# Minibinder edits against Elongator complex protein 5

The starting design is a 90-residue minibinder that rests mainly through its first and third helices on Elongator complex protein 5 from Trichosporon asahii var. asahii. Every structure and binding outcome described here is a computed prediction, not a measurement.

Target sequence: MLLPAGFALPTSGEPVLISDTTAASSNFALYHLIQLAQERAVPTTLVDLRQEGAASHTAVLRKLGIKPPSFLSPSPLPSASTPLFTSSGPSLHATFAALPKSGLVILDGLSELESIGFSALDISRFVRAVRDSGVLLAFTLRADLTGEEDKDVEQPELLRRLLRVSGQWWRIQGLQSGRSADVTGEISRHKLNGQGEDVGRQNPLQYRLEIAGVKTFAKGTGRGYL

Starting binder: SHFKQIKKLFRELWSGGNNPDEIIEIFIEIAILFVELFKEAKKSGNPQLMKILKFNLKYFLKLVKAFGENYGSMDPSSFSDFDKKKFKKD

From binder helix 1, Lys7, Phe10 and Arg11 lie along target Ser115, Ile116 and Gly117, with Trp14 among the adjoining loops. Helix 2 puts Ile23 on target Phe85, and helix 3 stretches from target Thr22 past Arg142 and Ile116 to Phe85.

Each variant is built on and compared with the reference, the best design so far. Edits always name binder positions.

## F55Y and K58A

Binder Phe55 packs against target Arg50, Gln51, Glu112 and Ile116, while Lys58 grazes Gln51. The pair of edits is predicted to weaken binding and is dropped. No reliable pose emerges. The added hydroxyl may fit poorly, but the loss of lysine could also matter.

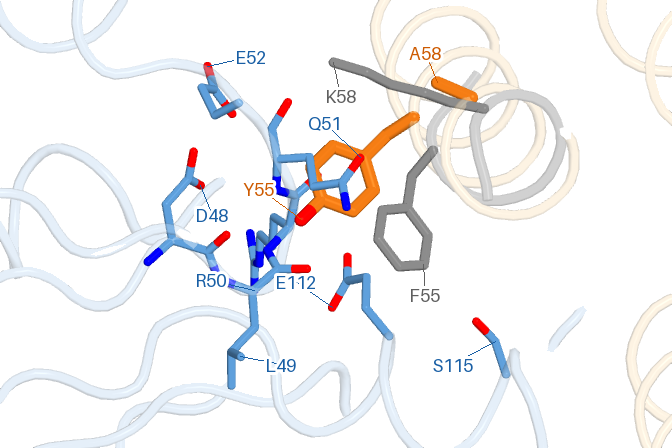
F55Y and K58A are overlaid on the reference pose near target Arg50, Gln51 and Glu112, with old side chains gray, new ones orange and target residues blue. Only one of the repeated predictions is pictured each time, with dashes for its possible hydrogen bonds; the text follows the consensus of the predictions, so the two can differ.

## W14Y and I52Y

Binder Trp14 touches target Leu77, Pro78, Leu84, Gly89 and Pro90 and hydrogen-bonds to the Ile116 backbone; Ile52 rests on target Arg142. This variant is expected to be a weaker binder and is discarded. Its placement is uncertain. Tyrosine may not match the indole's reach at 14, or may crowd position 52.

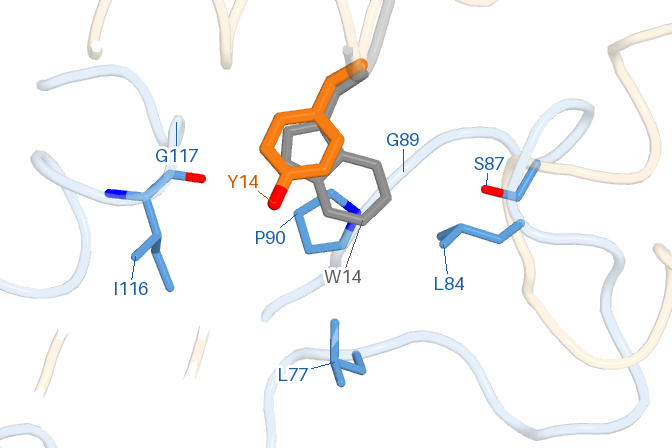
W14Y is overlaid on the reference pose near target Leu77, Pro90 and Ile116.

## R11L

Binder Arg11 lies against target Gly117. Leucine brings a predicted loss, so arginine stays. The model finds no dependable pose, and that modest contact alone does not explain why.

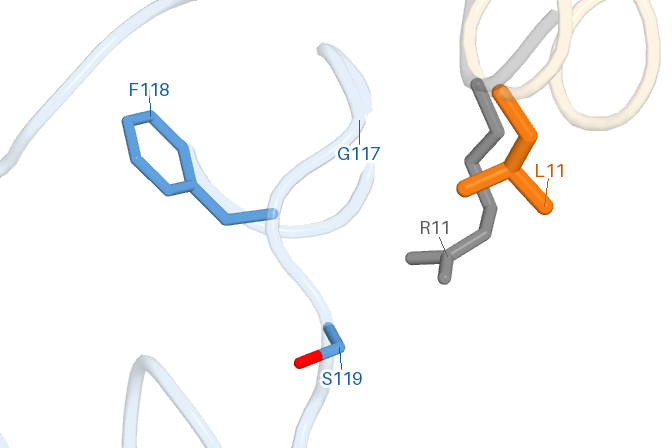
R11L is overlaid on the reference pose beside target Gly117, Phe118 and Ser119.

## I52H and Y59F

Binder Ile52 contacts target Arg142, and Tyr59 sits on target Pro76, Leu77 and Ile116. Together the edits are predicted to strengthen binding, and the variant becomes the reference.

His52 hydrogen-bonds to target Glu112 and packs against it and Leu145, while Phe59 keeps the tyrosine's partners. Binder Phe3 also reaches target Leu145 and Asn46 bonds to Thr22, though contacts with Pro78 and Ser25 lapse. A polar partner for the glutamate and a hydroxyl-free ring on a nonpolar patch could each help.

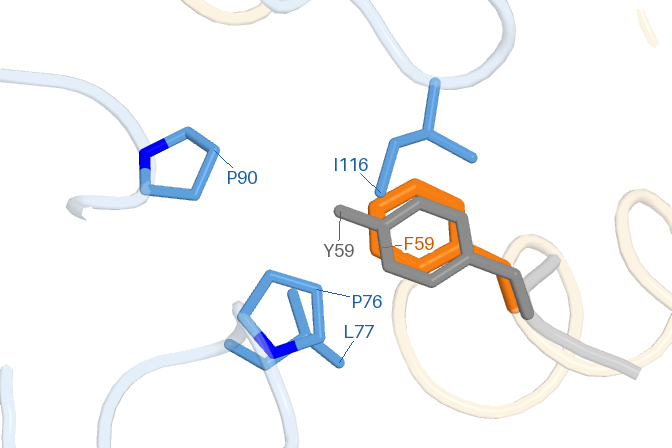
Y59F is shown against target Pro76, Leu77 and Ile116.

## R11A

Alanine replaces binder Arg11, still on target Gly117. The result is a large predicted loss and is not kept. No pose is trustworthy. Since leucine also falls short, arginine's length or charge probably matters.

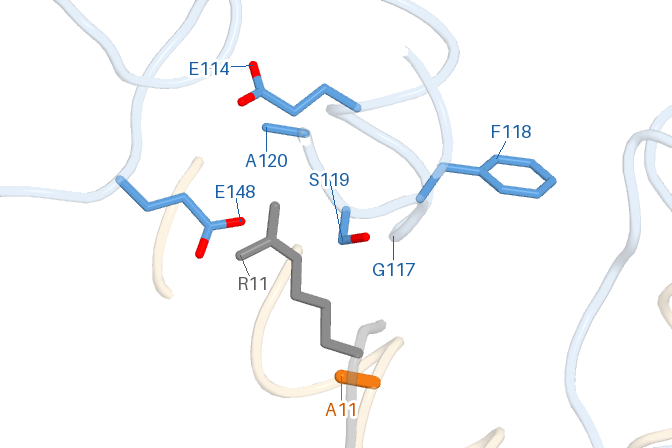
R11A is overlaid on the reference pose near target Glu114, Gly117 and Glu148.

## F59L, L63I and F67M

Binder Phe59 covers target Pro76, Leu77 and Ile116, while Leu63 and Phe67 meet target Phe85. The variant is far inferior by the computed score and is set aside. With no settled pose and no edit isolated, one can only infer that this surface needs shape as well as hydrophobicity.

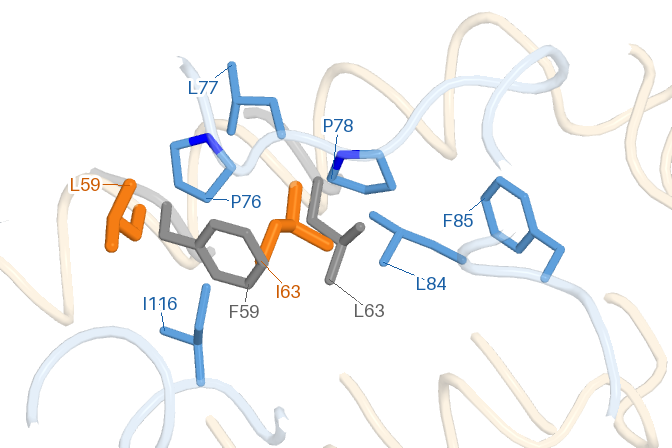
F59L and L63I are shown near target Leu77, Phe85 and Ile116.

## I23Y and E69S

Binder Ile23 packs against target Phe85, and Glu69 only brushes target Ala80. Binding is predicted to weaken sharply, so neither edit stays. The complex is not placed with confidence. Tyrosine may be too bulky beside Phe85, although the serine could contribute.

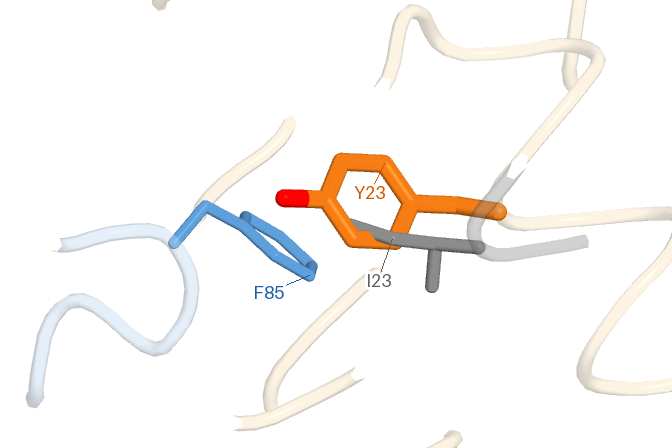
I23Y is shown next to target Phe85.

## I23Q

Glutamine alone replaces binder Ile23 at target Phe85. This is expected to give a weaker binder, and isoleucine remains. Gln23 still touches the ring, but its polar amide is probably a poorer partner than a compact hydrocarbon.

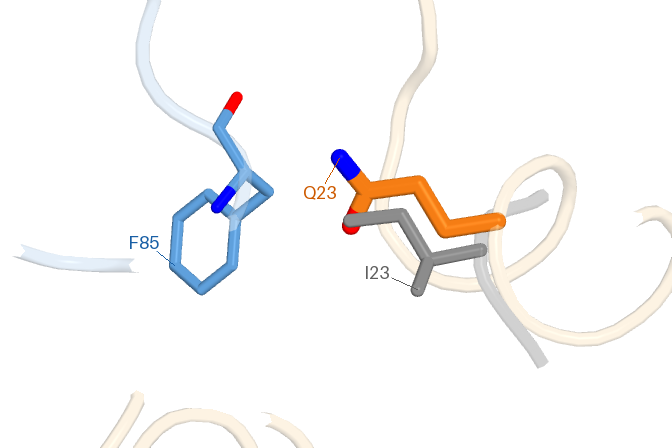
I23Q is shown against target Phe85.

## F27I and F59W

Binder Phe27 skims target Phe85, and Phe59 lies on target Pro76, Leu77 and Ile116. The outcome is a predicted loss, leaving the reference unchanged.

Ile27 has no lasting target contact. Trp59 keeps the old partners and adds target Gln51 and Ser75, but binder Phe55 leaves target Glu112 and Ile116. The larger ring may displace its neighbor, so more contacts need not mean a better fit.

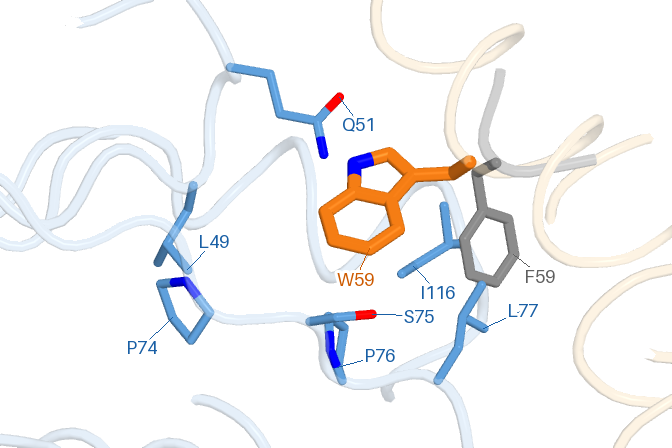
F59W is shown among target Gln51, Ser75, Pro76, Leu77 and Ile116.

## K62V

Binder Lys62 lightly touches target Gln51 and Leu77. Valine leaves predicted binding about level and is not adopted. It packs against Leu77, apparently too peripheral a contact to matter.

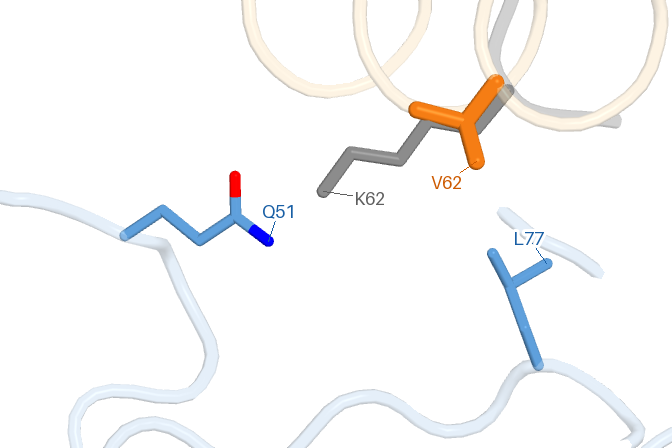
K62V is shown near target Gln51 and Leu77.

## Q48E

Binder Gln48 rests on target Thr22. Glutamate is predicted to strengthen binding and enters the reference. Glu48 keeps Thr22 and forms a salt bridge with target Arg142. The likely benefit is a complementary charge with almost no change in shape.

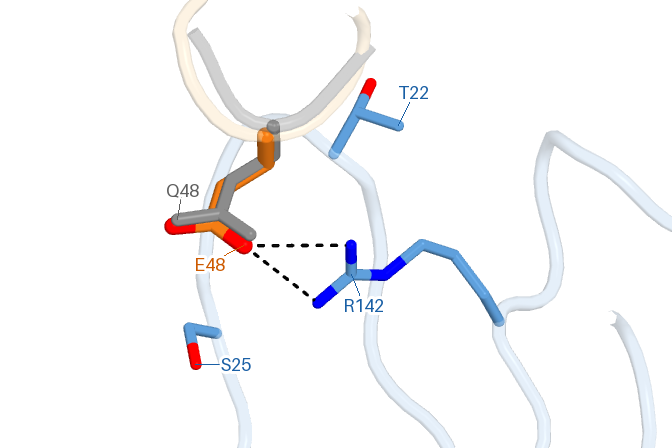
Q48E is shown with target Thr22, Ser25 and Arg142.

## K7R and K58E

Binder Lys7 forms a salt bridge with target Glu114, touches Ser115 and hydrogen-bonds to the Leu145 and Gly147 backbones; Lys58 grazes target Gln51. The variant is superior by the computed score, and both edits carry forward.

Arg7 retains the salt bridge and the Gly147 bond and packs along Glu114, while Glu58 makes no persistent target contact. The broad guanidinium group may suit this acidic site, but an effect of the charge reversal at 58 cannot be excluded.

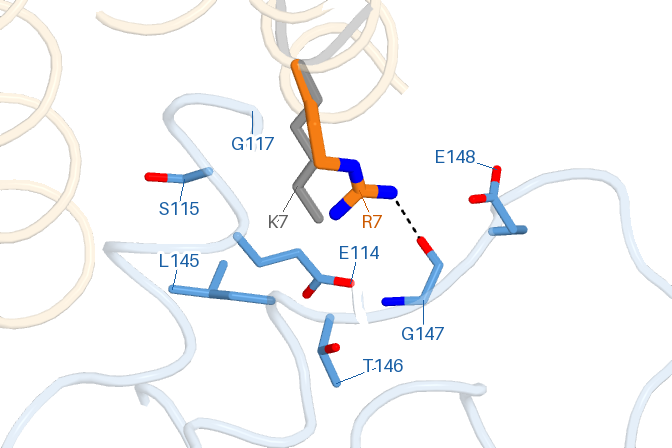
K7R is shown with target Glu114, Ser115 and Gly147.

## L63S and A66F

Binder Leu63 here contacts target Leu77, and Ala66 just reaches target Leu84. This variant is expected to be a much weaker binder and is dropped. It yields no credible pose. Serine removes nonpolar packing and phenylalanine adds bulk, and either could be responsible.

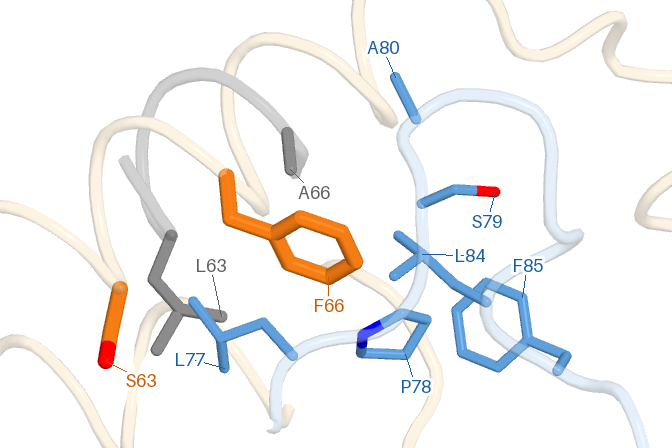
A66F and L63S are shown near target Leu77, Leu84 and Phe85.

## K4I and W14F

Binder Lys4 packs on target Glu148 and Glu149, forms a salt bridge with Glu148, and bonds to the Gly147 and Glu148 backbones. Binder Trp14 touches target Phe85, Gly89 and Pro90 and bonds to the Ile116 backbone. A large predicted loss follows, and the reference stands. The pose is unresolved, but neither new side chain can donate the old hydrogen bonds, which may be the cause.

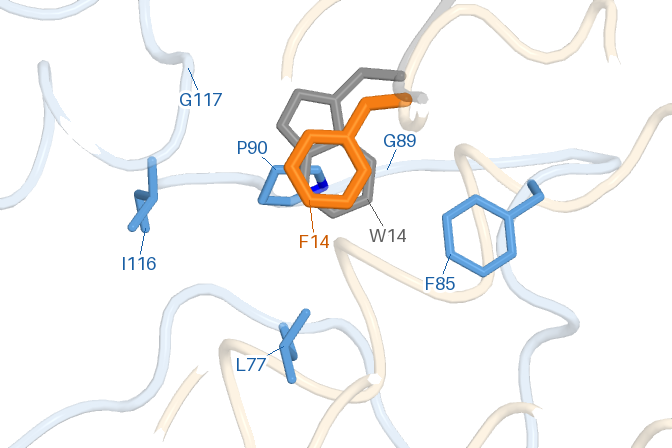
W14F is overlaid on the reference pose near target Phe85, Pro90 and Ile116.

## K4I, N56I and K65E

Binder Lys4 engages target Gly147 to Glu149, Asn56 hydrogen-bonds to target Ser115, and Lys65 has no regular target partner. The combination gives a predicted gain and becomes the reference.

Ile4 packs on target Glu148 and Glu149, Ile56 packs on Ser115, and Glu65 stays clear. Binder Phe3, Glu48 and His52 add contacts with target Ser115, Arg142 and Ser111, respectively. Closer packing may outweigh the lost polar bonds, though no single edit can be credited. K4I is tolerated here, pointing to W14F as the likelier problem in the previous variant.

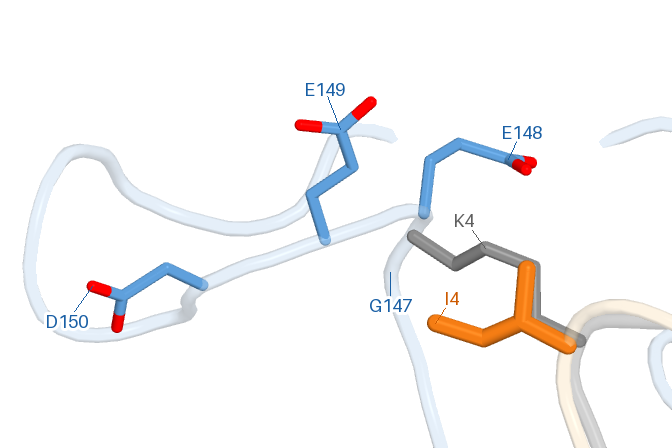
K4I is shown beside target Gly147, Glu148 and Glu149.

## A66F

Phenylalanine alone replaces binder Ala66, at the fringe of target Leu84. It is predicted to weaken binding greatly and is not retained. Phe66 meets target Pro78 and the pose shifts, with binder Ile23 and Phe27 losing target Phe85. The ring seems to act as a wedge, which could also explain the result with L63S.

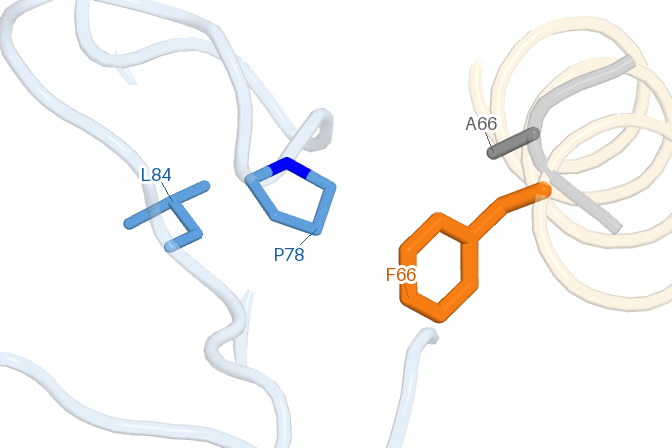
A66F is shown near target Pro78 and Leu84.

## H52D

Binder His52 packs on target Ser111, Glu112 and Leu145 and hydrogen-bonds to Glu112 and Ser115. The aspartate variant is inferior by the computed score, so histidine stays. Asp52 gains a salt bridge with target Arg142 but sits close to Glu112, and binder Asn46 loses its bond to target Thr22. Repulsion and lost hydrogen bonds probably outweigh the new bridge.

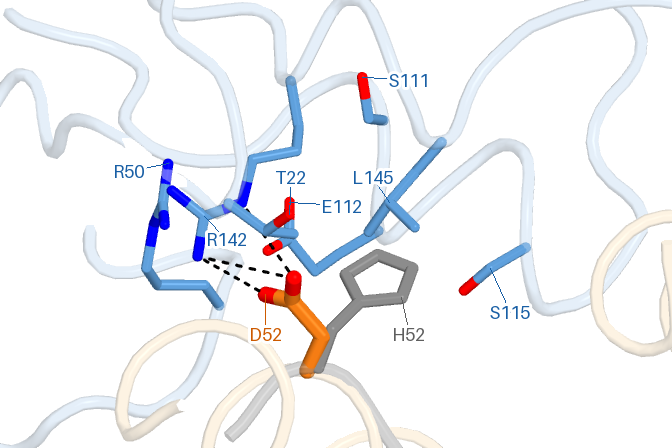
H52D is shown with target Glu112, Arg142 and Leu145.

## R7E and L63P

Binder Arg7 forms salt bridges with target Glu114 and Glu148, touches Ser115 and bonds to the Gly147 backbone; Leu63 rests on target Phe85. The variant is expected to be a far weaker binder and is discarded. No convincing pose is found. Glutamate would face like charges and proline could disrupt helix 3, so either may suffice.

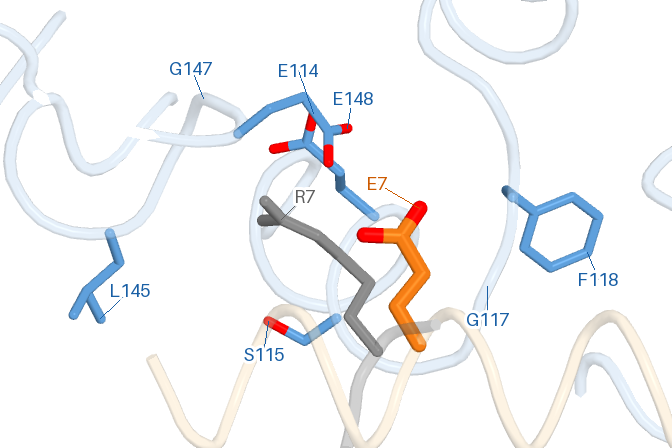
R7E is overlaid on the reference pose near target Glu114, Gly147 and Glu148.

## The resulting design

The best design carries K4I, K7R, Q48E, I52H, N56I, K58E, Y59F and K65E. It is expected to be a much stronger binder than the start, and its interface is modelled with confidence.

Final binder: SHFIQIRKLFRELWSGGNNPDEIIEIFIEIAILFVELFKEAKKSGNPELMKHLKFILEFFLKLVEAFGENYGSMDPSSFSDFDKKKFKKD

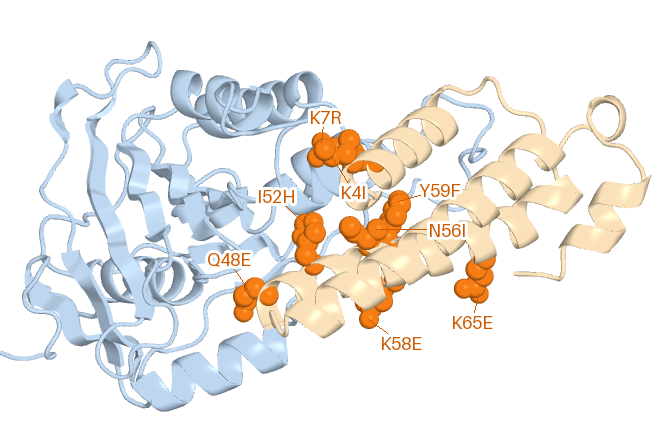
The whole final complex is shown with the target pale blue, the binder pale orange and side chains that differ from the start as orange spheres.

## What the target wants

The predictions favor well-fitted nonpolar side chains over target Leu77, Phe85, Pro90 and Ile116: binder Phe10, Ile23, Phe55, Phe59, Leu63 and Phe67, plus Trp14 with its hydrogen bond to the target backbone. Isoleucines at 4 and 56 are accommodated. Much of this evidence comes from combined edits.

Around that patch, they favor matched polar groups: arginines at binder 7 and 11 toward target Glu114 and Glu148, glutamate at 48 toward target Arg142, and histidine at 52 toward target Glu112.

They disfavor bulk at binder 66, glutamine at 23, aspartate at 52 and nonpolar replacements for Arg11. With less certainty, they also argue against smaller rings at 14, resizing the ring at 59, acid at 7 and proline within helix 3.